Side-chain replacements in a minibinder against a YdhG-like protein

Target, a YdhG-like domain-containing protein from Actinomycetes: MGAANDEAAIDAVAGTASPTVRRLVHDAVAMLRAVVPDAQLDVDAAAKLIGFTFAPGTYKGLFAGVIAHRGHVNLMFSNGVELISIAPEHLLQGTGKKARHITLTDPDQLADHEIRQLLRVAAERTRVSLS

Starting binder, 70 residues: MLRVIALDKTMTEDEVLEFLDENSVSDEDKGKILEFFKKSRDGEDGYFENENFVSYADDEFVFVFFKRPR

Predicted complex (target, then binder):
């Protein structure tokens, strides 16, 4: 929808986080937009989550999310278990049977080819699952 | 808009229930969400799903993603 609404909502997700985390949230969103430019956003400031989706308003369309924490950002993959076989060891974290995340503490991680490739695969798998 | 709720793991159970009420969560879902919140805080489960919602826990939050728009 409007870019100004998105920017305000993105800022709100960072909330009272440190300047470092606030910048990392914005940089992570910028990276996701560059890697998957046709994705849409579902942002809920109260939830501290910026969701990337191909079907706004649905969980099924959600393939990734940017989550602001006090000292870092988590890049969440809603179906991250499906990505474990193609990910470097130890990159994907979390437990349970579906979602995984990558802990981001350094903006240099956003240039990581492996992270960017996981986003492309996650996006493509979600596009296929919706067709 | 996808409806998402984030519960800080430092919340007390009463705070969780109050927050869910403020967010218009049904009594049935409140019970299930609280049960998962307690398990995830204790390190037992990182994922829960039923017909109504998906819940994912990371190191600081329990998220609830509702499958249907309000």
């Amino acid at each position: 929808m409007g870019a100004a609404n998105d920017e305000a909502a993105i800022d709100a997700v960072a909330g009272t986080a440190s300047p470092t985390v606030r910048r990392l949230v914005h940089d992570a969103v910028a990276m996701l937009r560059a890697v998957v430019p046709d994705a849409q956003l579902d942002v809920d400031a109260a939830a501290k989550l910026i969701g990337f989706t191909f079907a706004p308003g649905t969980y099924k369309g959600l393939f990734a999310g940017v989550i602001a924490h006090r000292g870092h950002v988590n890049l969440m993959f809603s179906n991250g278990v499906e990505l474990i076989s193609i990910a470097p060891e130890h990159l994907l974290q979390g437990t349970g049977k579906k979602a995984r995340h990558i802990t981001l503490t350094d903006p240099d991680q956003l240039a990581d080819h492996e992270i960017r490739q996981l986003l492309r695969v996650a996006a493509e798998r979600t596009r296929v699952s919706l067709s | 808009m996808l409806r998402v709720i984030a519960l800080d793991k430092t919340m007390t159970e009463d705070e969780v229930l109050e927050f869910l009420d403020e967010n218009s969560v049904s009594d049935e879902d409140k019970g299930k969400i609280l049960e998962f919140f307690k398990k995830s805080r204790d390190g037992e489960d990182g994922y829960f799903e039923n017909e109504n919602f998906v819940s994912y826990a990371d190191d600081e939050f329990v998220f609830v993603f509702f499958k249907r728009p309000r």

The site on the target combines a hydrophobic patch (Leu49, Tyr59, Leu62, Ile67, Met76), a polar cluster (His69, His72, Asn74, His101), an edge running from Asp42 to Lys48, and a loop from Gly94 to Ala99. All structures and binding outcomes here are computed, not measured. Each variant is compared with the parent sequence, the best design up to that point.

E49A shortens binder Glu49, on strand 2, which only grazes target Lys98. It seems that this replacement, when placed in the parent sequence, is unfavorable to predicted binding. Alanine makes no lasting contact, and binder Tyr47 also loses its packing on Lys98. The acid may help hold that lysine in place.

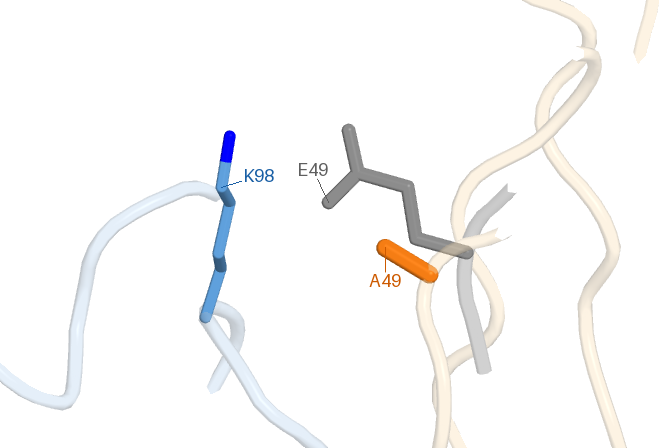
E49A beside target Lys98, with the old side chain in gray, the new one in orange and target residues in blue. The close-ups each come from a single predicted structure, whose polar contacts are dashed; only those that persist from model to model count as bonds in the text.

D58S replaces binder Asp58, a loop residue hydrogen-bonded to target His69 and Asn74. Relative to the parent sequence, predicted binding deteriorates sharply. The model finds no reliable placement for the binder. Serine is polar, but probably lacks the reach and paired oxygens needed to engage both partners.

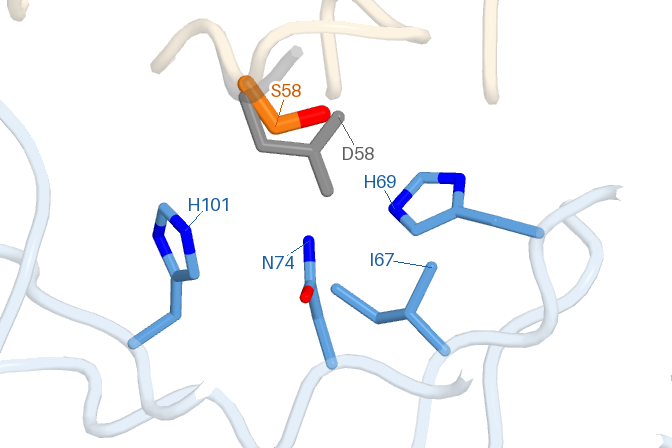
D58S overlaid on the parent pose, near target His69, Asn74 and His101.

M1N+Y56E+D59G alters three binder contacts: Met1 lies against target Asp42, Tyr56 rests on Met76 and Ala99 while hydrogen-bonding to His101, and Asp59 bonds to His72 and Asn74. The combination pushes predicted binding far downward. No dependable complex emerges. Putting a charge against nonpolar surface and deleting a hydrogen-bonding side chain are both plausible causes.

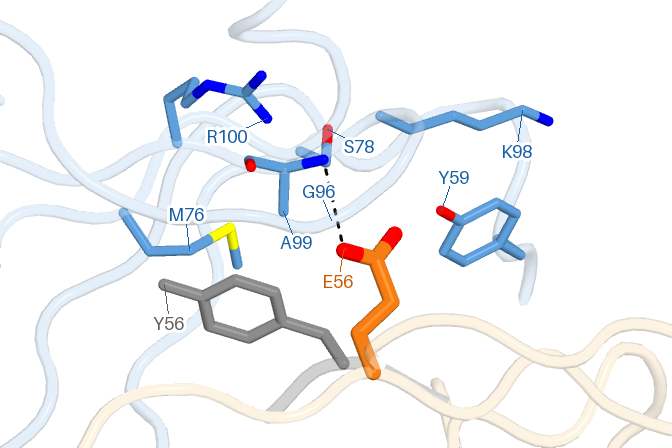
Y56E among target Tyr59, Met76, Ala99 and Arg100.

M1I+Y56W+E60Y changes binder Met1 and Tyr56 again, along with loop residue Glu60, which packs against and hydrogen-bonds to target His69. Carrying these, the binder is predicted to interact more weakly than the parent sequence. Ile1 makes no stable contact. Trp56 adds target Tyr59 but gives up the His101 bond, and Tyr60 lies on His69 and His72 without a hydrogen bond. The added packing may not repay the lost polar contacts.

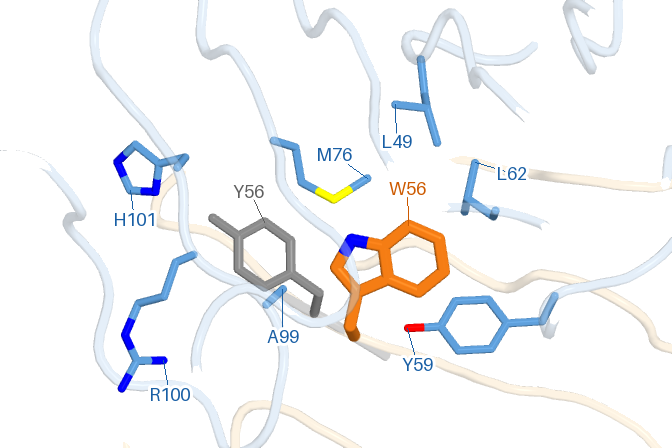
Y56W with target Tyr59, Met76, Ala99 and His101.

D45T replaces binder Asp45, a loop residue that just brushes target Thr95. In the parent sequence, it appears unfavorable to predicted binding. Threonine nevertheless gains hydrogen bonds to Thr95, including its backbone, so the contacts do not explain the result.

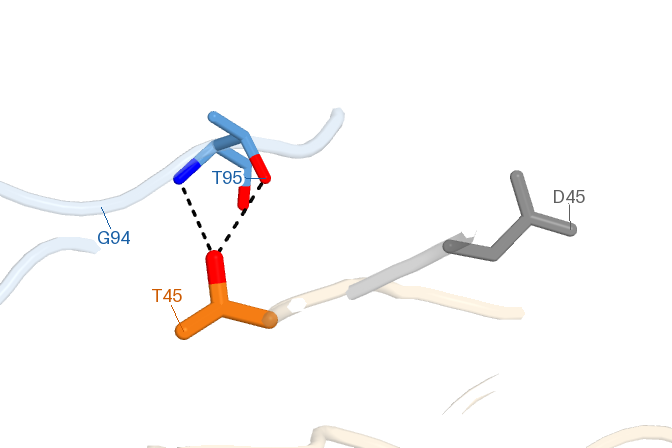
D45T near target Gly94 and Thr95, with the old binder overlaid on the new pose.

I5R+D58E+F65M changes binder Ile5, which has no regular target contact, Asp58 at the polar cluster, and Phe65, which lies on target Leu49, Tyr59, Leu62 and Met76. Predicted binding deteriorates greatly. The binding geometry becomes uncertain. Glutamate keeps the charge at 58 but may overshoot its partners, although the other replacements could equally be responsible.

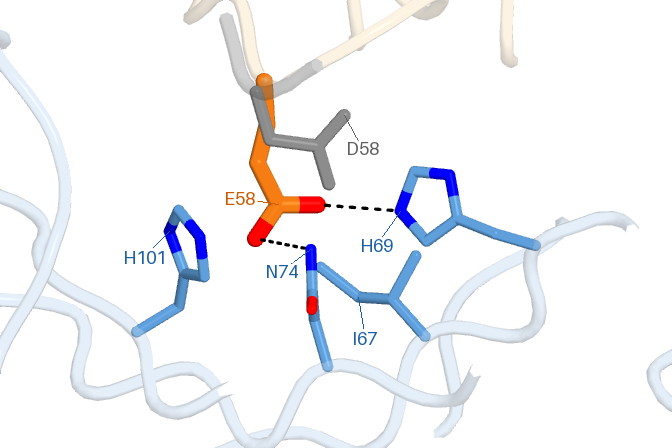
D58E near target Ile67, His69, Asn74 and His101.

G46D adds a side chain at binder Gly46, a loop residue in marginal contact with target Thr95. This moves predicted binding essentially nowhere, and the parent sequence stays. Aspartate hydrogen-bonds to the backbone of target Thr95 and Gly96. The cost of taking a carboxylate out of water may offset those bonds.

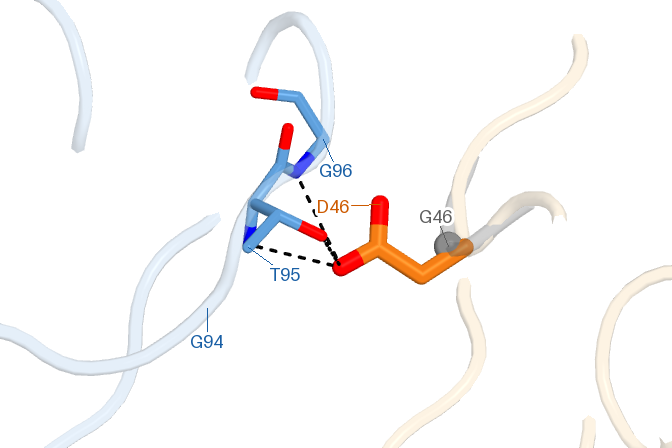
G46D beside target Gly94, Thr95 and Gly96.

E60W puts a large ring in place of binder Glu60, a hydrogen-bond partner of target His69. The resulting interaction is predicted to be weaker than that of the parent sequence. The model cannot settle on a pose, so the reason is tentative: this polar edge may suit a flexible acid better than a bulky aromatic.

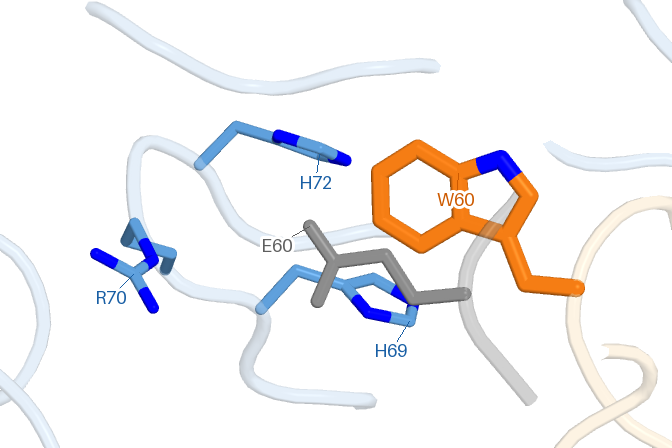
E60W near target His69, Arg70 and His72.

F61R replaces binder Phe61, on strand 4, which leans against target Lys48 and His69. It seems highly favorable to predicted binding, and the variant becomes the parent sequence. Arginine still packs on His69 and now hydrogen-bonds to it and to the backbone of target Ala47 and Ala68, while binder Glu60 loses its own His69 bond. The guanidinium probably satisfies backbone carbonyls to which a phenyl ring offers no conventional hydrogen bond.

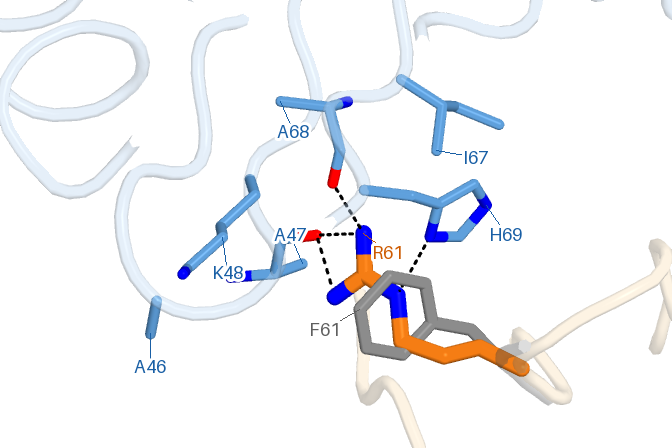
F61R with target Ala47, Lys48, Ala68 and His69.

V4R+Y47A+Y56S changes three binder strand residues: Val4 on target Leu49, Tyr47 along Gly96 to Lys98, and Tyr56 at Met76, Ala99 and His101. Against the new parent sequence, predicted binding falls steeply. No trustworthy pose remains. Removing two rings while bringing a charge to a leucine likely undermines the packing.

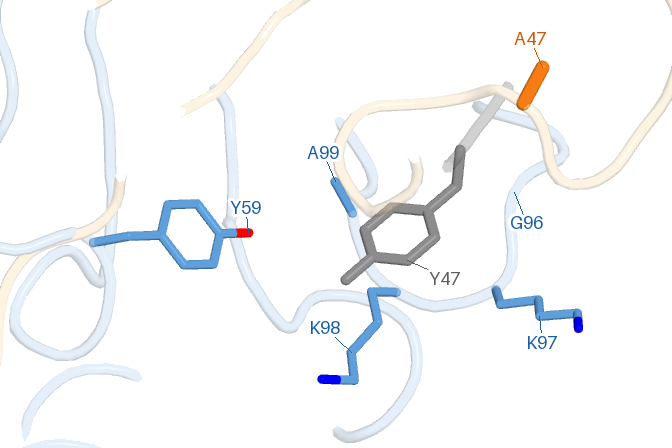
Y47A overlaid on the parent pose, beside target Gly96, Lys97 and Lys98.

L2E+Y47G+D59V replaces binder Leu2, which touches target Asp42, Gly57 and Thr58, together with Tyr47 on the lysine-bearing loop and Asp59 at His72 and Asn74. The set drives predicted binding far downward. The binder shifts, Glu2 and Val59 hold no lasting contacts, Gly47 only skims the loop, and binder Arg61 loses its bond to target His69. Repulsion between Glu2 and target Asp42 may add to these losses.

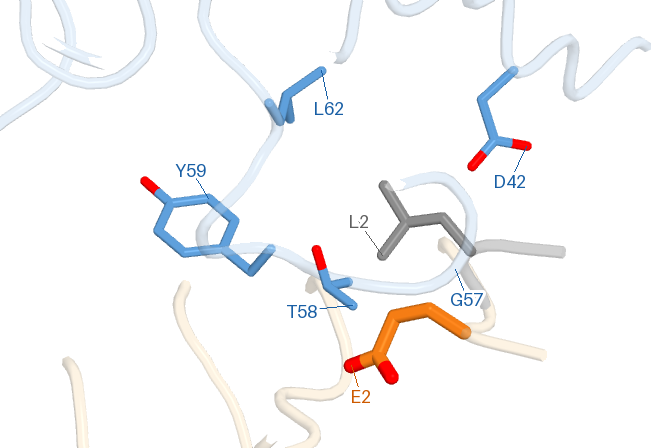
L2E near target Asp42, Gly57 and Thr58.

D58H+R61Y+P69E changes binder Asp58 and Arg61, both hydrogen-bonded to target His69, and binder Pro69, which has no persistent contact. Carrying these, the binder is expected to interact much more weakly than the parent sequence. Its placement is unresolved. Neither ring is likely to reproduce the hydrogen bonds of the residue it replaces, though their effects cannot be separated.

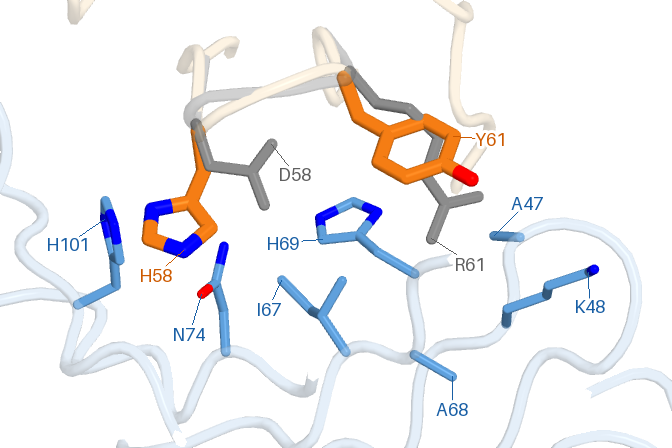
D58H and R61Y overlaid on the parent pose, near target Ala47, Ala68, His69 and Asn74.

D21E lengthens binder Asp21, on helix 1 and clear of the target. It seems inconsequential for predicted binding and is not retained. Glutamate also stays out of contact, as suits a conservative change away from the interface.

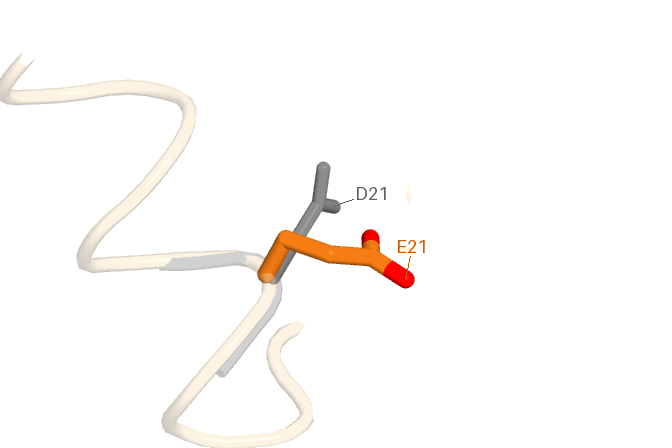
D21E, with no target residue close enough to be drawn.

E60Y, now alone, replaces binder Glu60, which in this parent sequence packs on target His69 and His72. Predicted binding deteriorates. Tyrosine touches the same histidines, so the contacts offer no clear explanation. Together with E60W, the result suggests that the acid suits this position better than a ring.

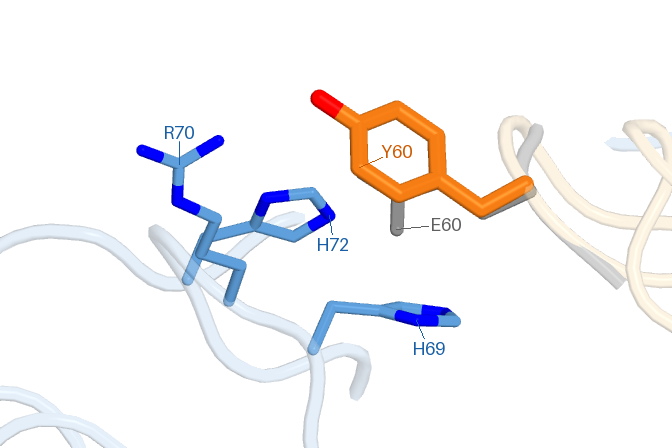
E60Y near target His69, Arg70 and His72.

Y56F+E60D+P69V removes the hydroxyl from binder Tyr56, the partner of target His101, shortens binder Glu60 at the histidine pair, and changes the noncontacting Pro69. Together they push predicted binding downward. Phe56 keeps target Met76 and Ala99 and adds Ile67 but loses the His101 bond, Asp60 no longer reaches His72, and Val69 stays out of contact. Either loss could matter.

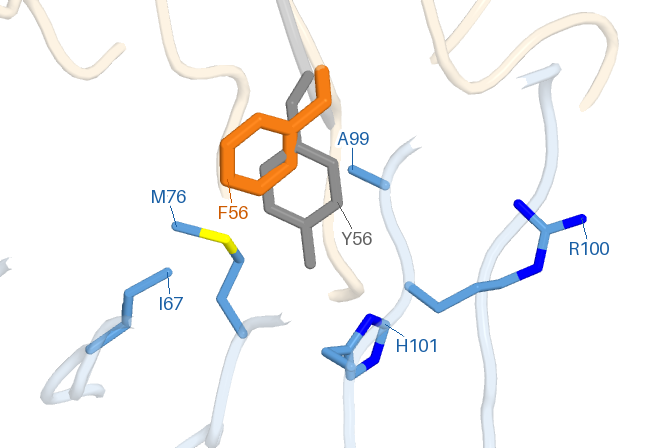
Y56F among target Ile67, Met76, Ala99 and His101.

D8E+G46A+F53Y changes binder Asp8, which grazes target Arg70, Gly46, whose backbone now bonds to target Thr95, and Phe53, which has no regular contact. The binder is predicted to interact more strongly than the parent sequence, and all three replacements are carried forward. Glu8 and Tyr53 make no stable contacts, while Ala46 keeps the Thr95 bond and adds a backbone bond with target Gly96. Binder Leu2 and Val4 trade some packing for backbone bonds to target Asp42 and Asp44. Alanine may steady the loop, but no variant isolates its effect.

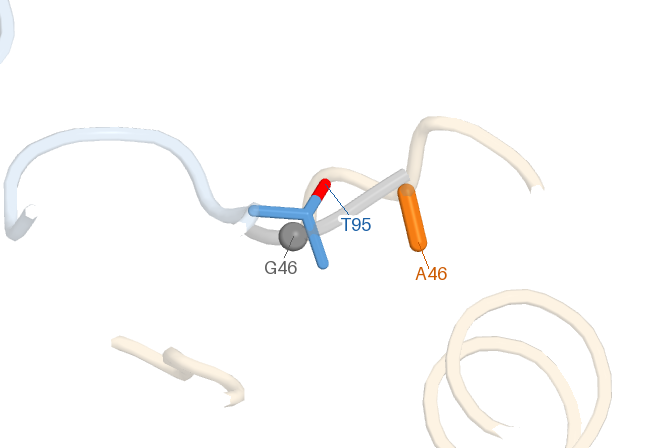
G46A beside target Thr95, with the old binder overlaid on the new pose.

F65I replaces binder Phe65, on strand 4, which covers target Leu49, Tyr59, Leu62 and Met76. It appears to make little difference to predicted binding, and phenylalanine stays. Isoleucine retains only the Tyr59 contact, so this tolerance is not evident from the contacts.

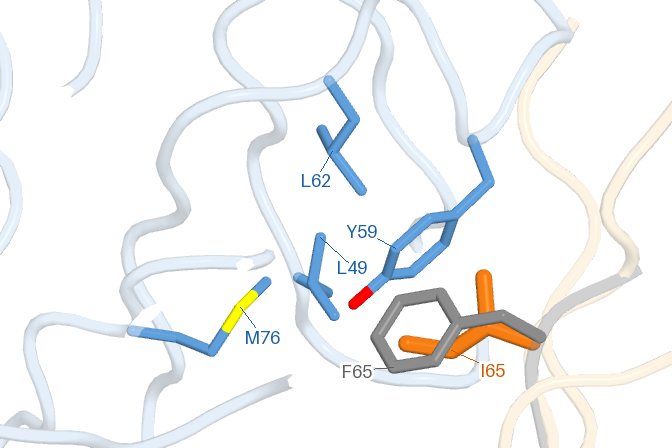
F65I with target Leu49, Tyr59, Leu62 and Met76.

The best design carries D8E+G46A+F53Y+F61R. It has a confidently modelled interface and is predicted to bind far better than the starting binder.

Final sequence: MLRVIALEKTMTEDEVLEFLDENSVSDEDKGKILEFFKKSRDGEDAYFENENYVSYADDERVFVFFKRPR

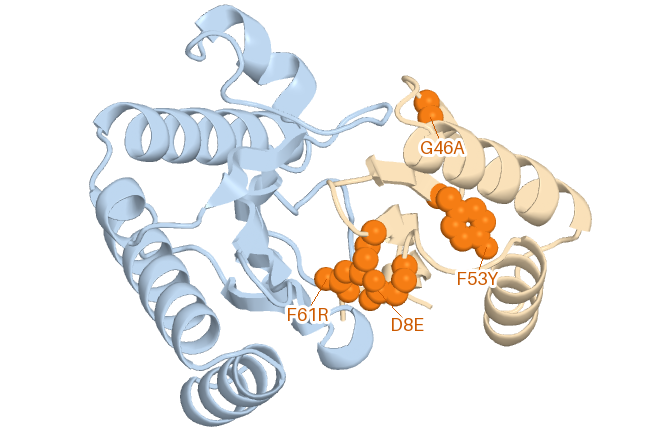
The final complex, with the target in pale blue, the binder in pale orange and side chains that differ from the start as orange spheres.

For this target, the predictions favor precise polar contacts around a hydrophobic center. The clearest preferences, each tested singly, are binder Arg61 reaching the backbone of target Ala47 and Ala68, Asp58 bridging target His69 and Asn74, Glu60 beside the histidines, and Glu49 near target Lys98. Combined replacements suggest, less firmly, keeping binder Asp59 at target His72 and Asn74, Tyr56 with its hydroxyl at target His101, and Tyr47 along the target's Gly96 loop.

In the final model, binder Phe63 and Phe65 cover the hydrophobic patch, though isoleucine is tolerated at 65. Binder Leu2, Val4, Ala46 and Ala57 secure the edges through backbone hydrogen bonds. The predictions discourage aromatic rings at 60, serine at 58, threonine at 45, and combinations that strip out the tyrosines or bring charges to nonpolar surface. An added hydrogen bond does not by itself assure better predicted binding.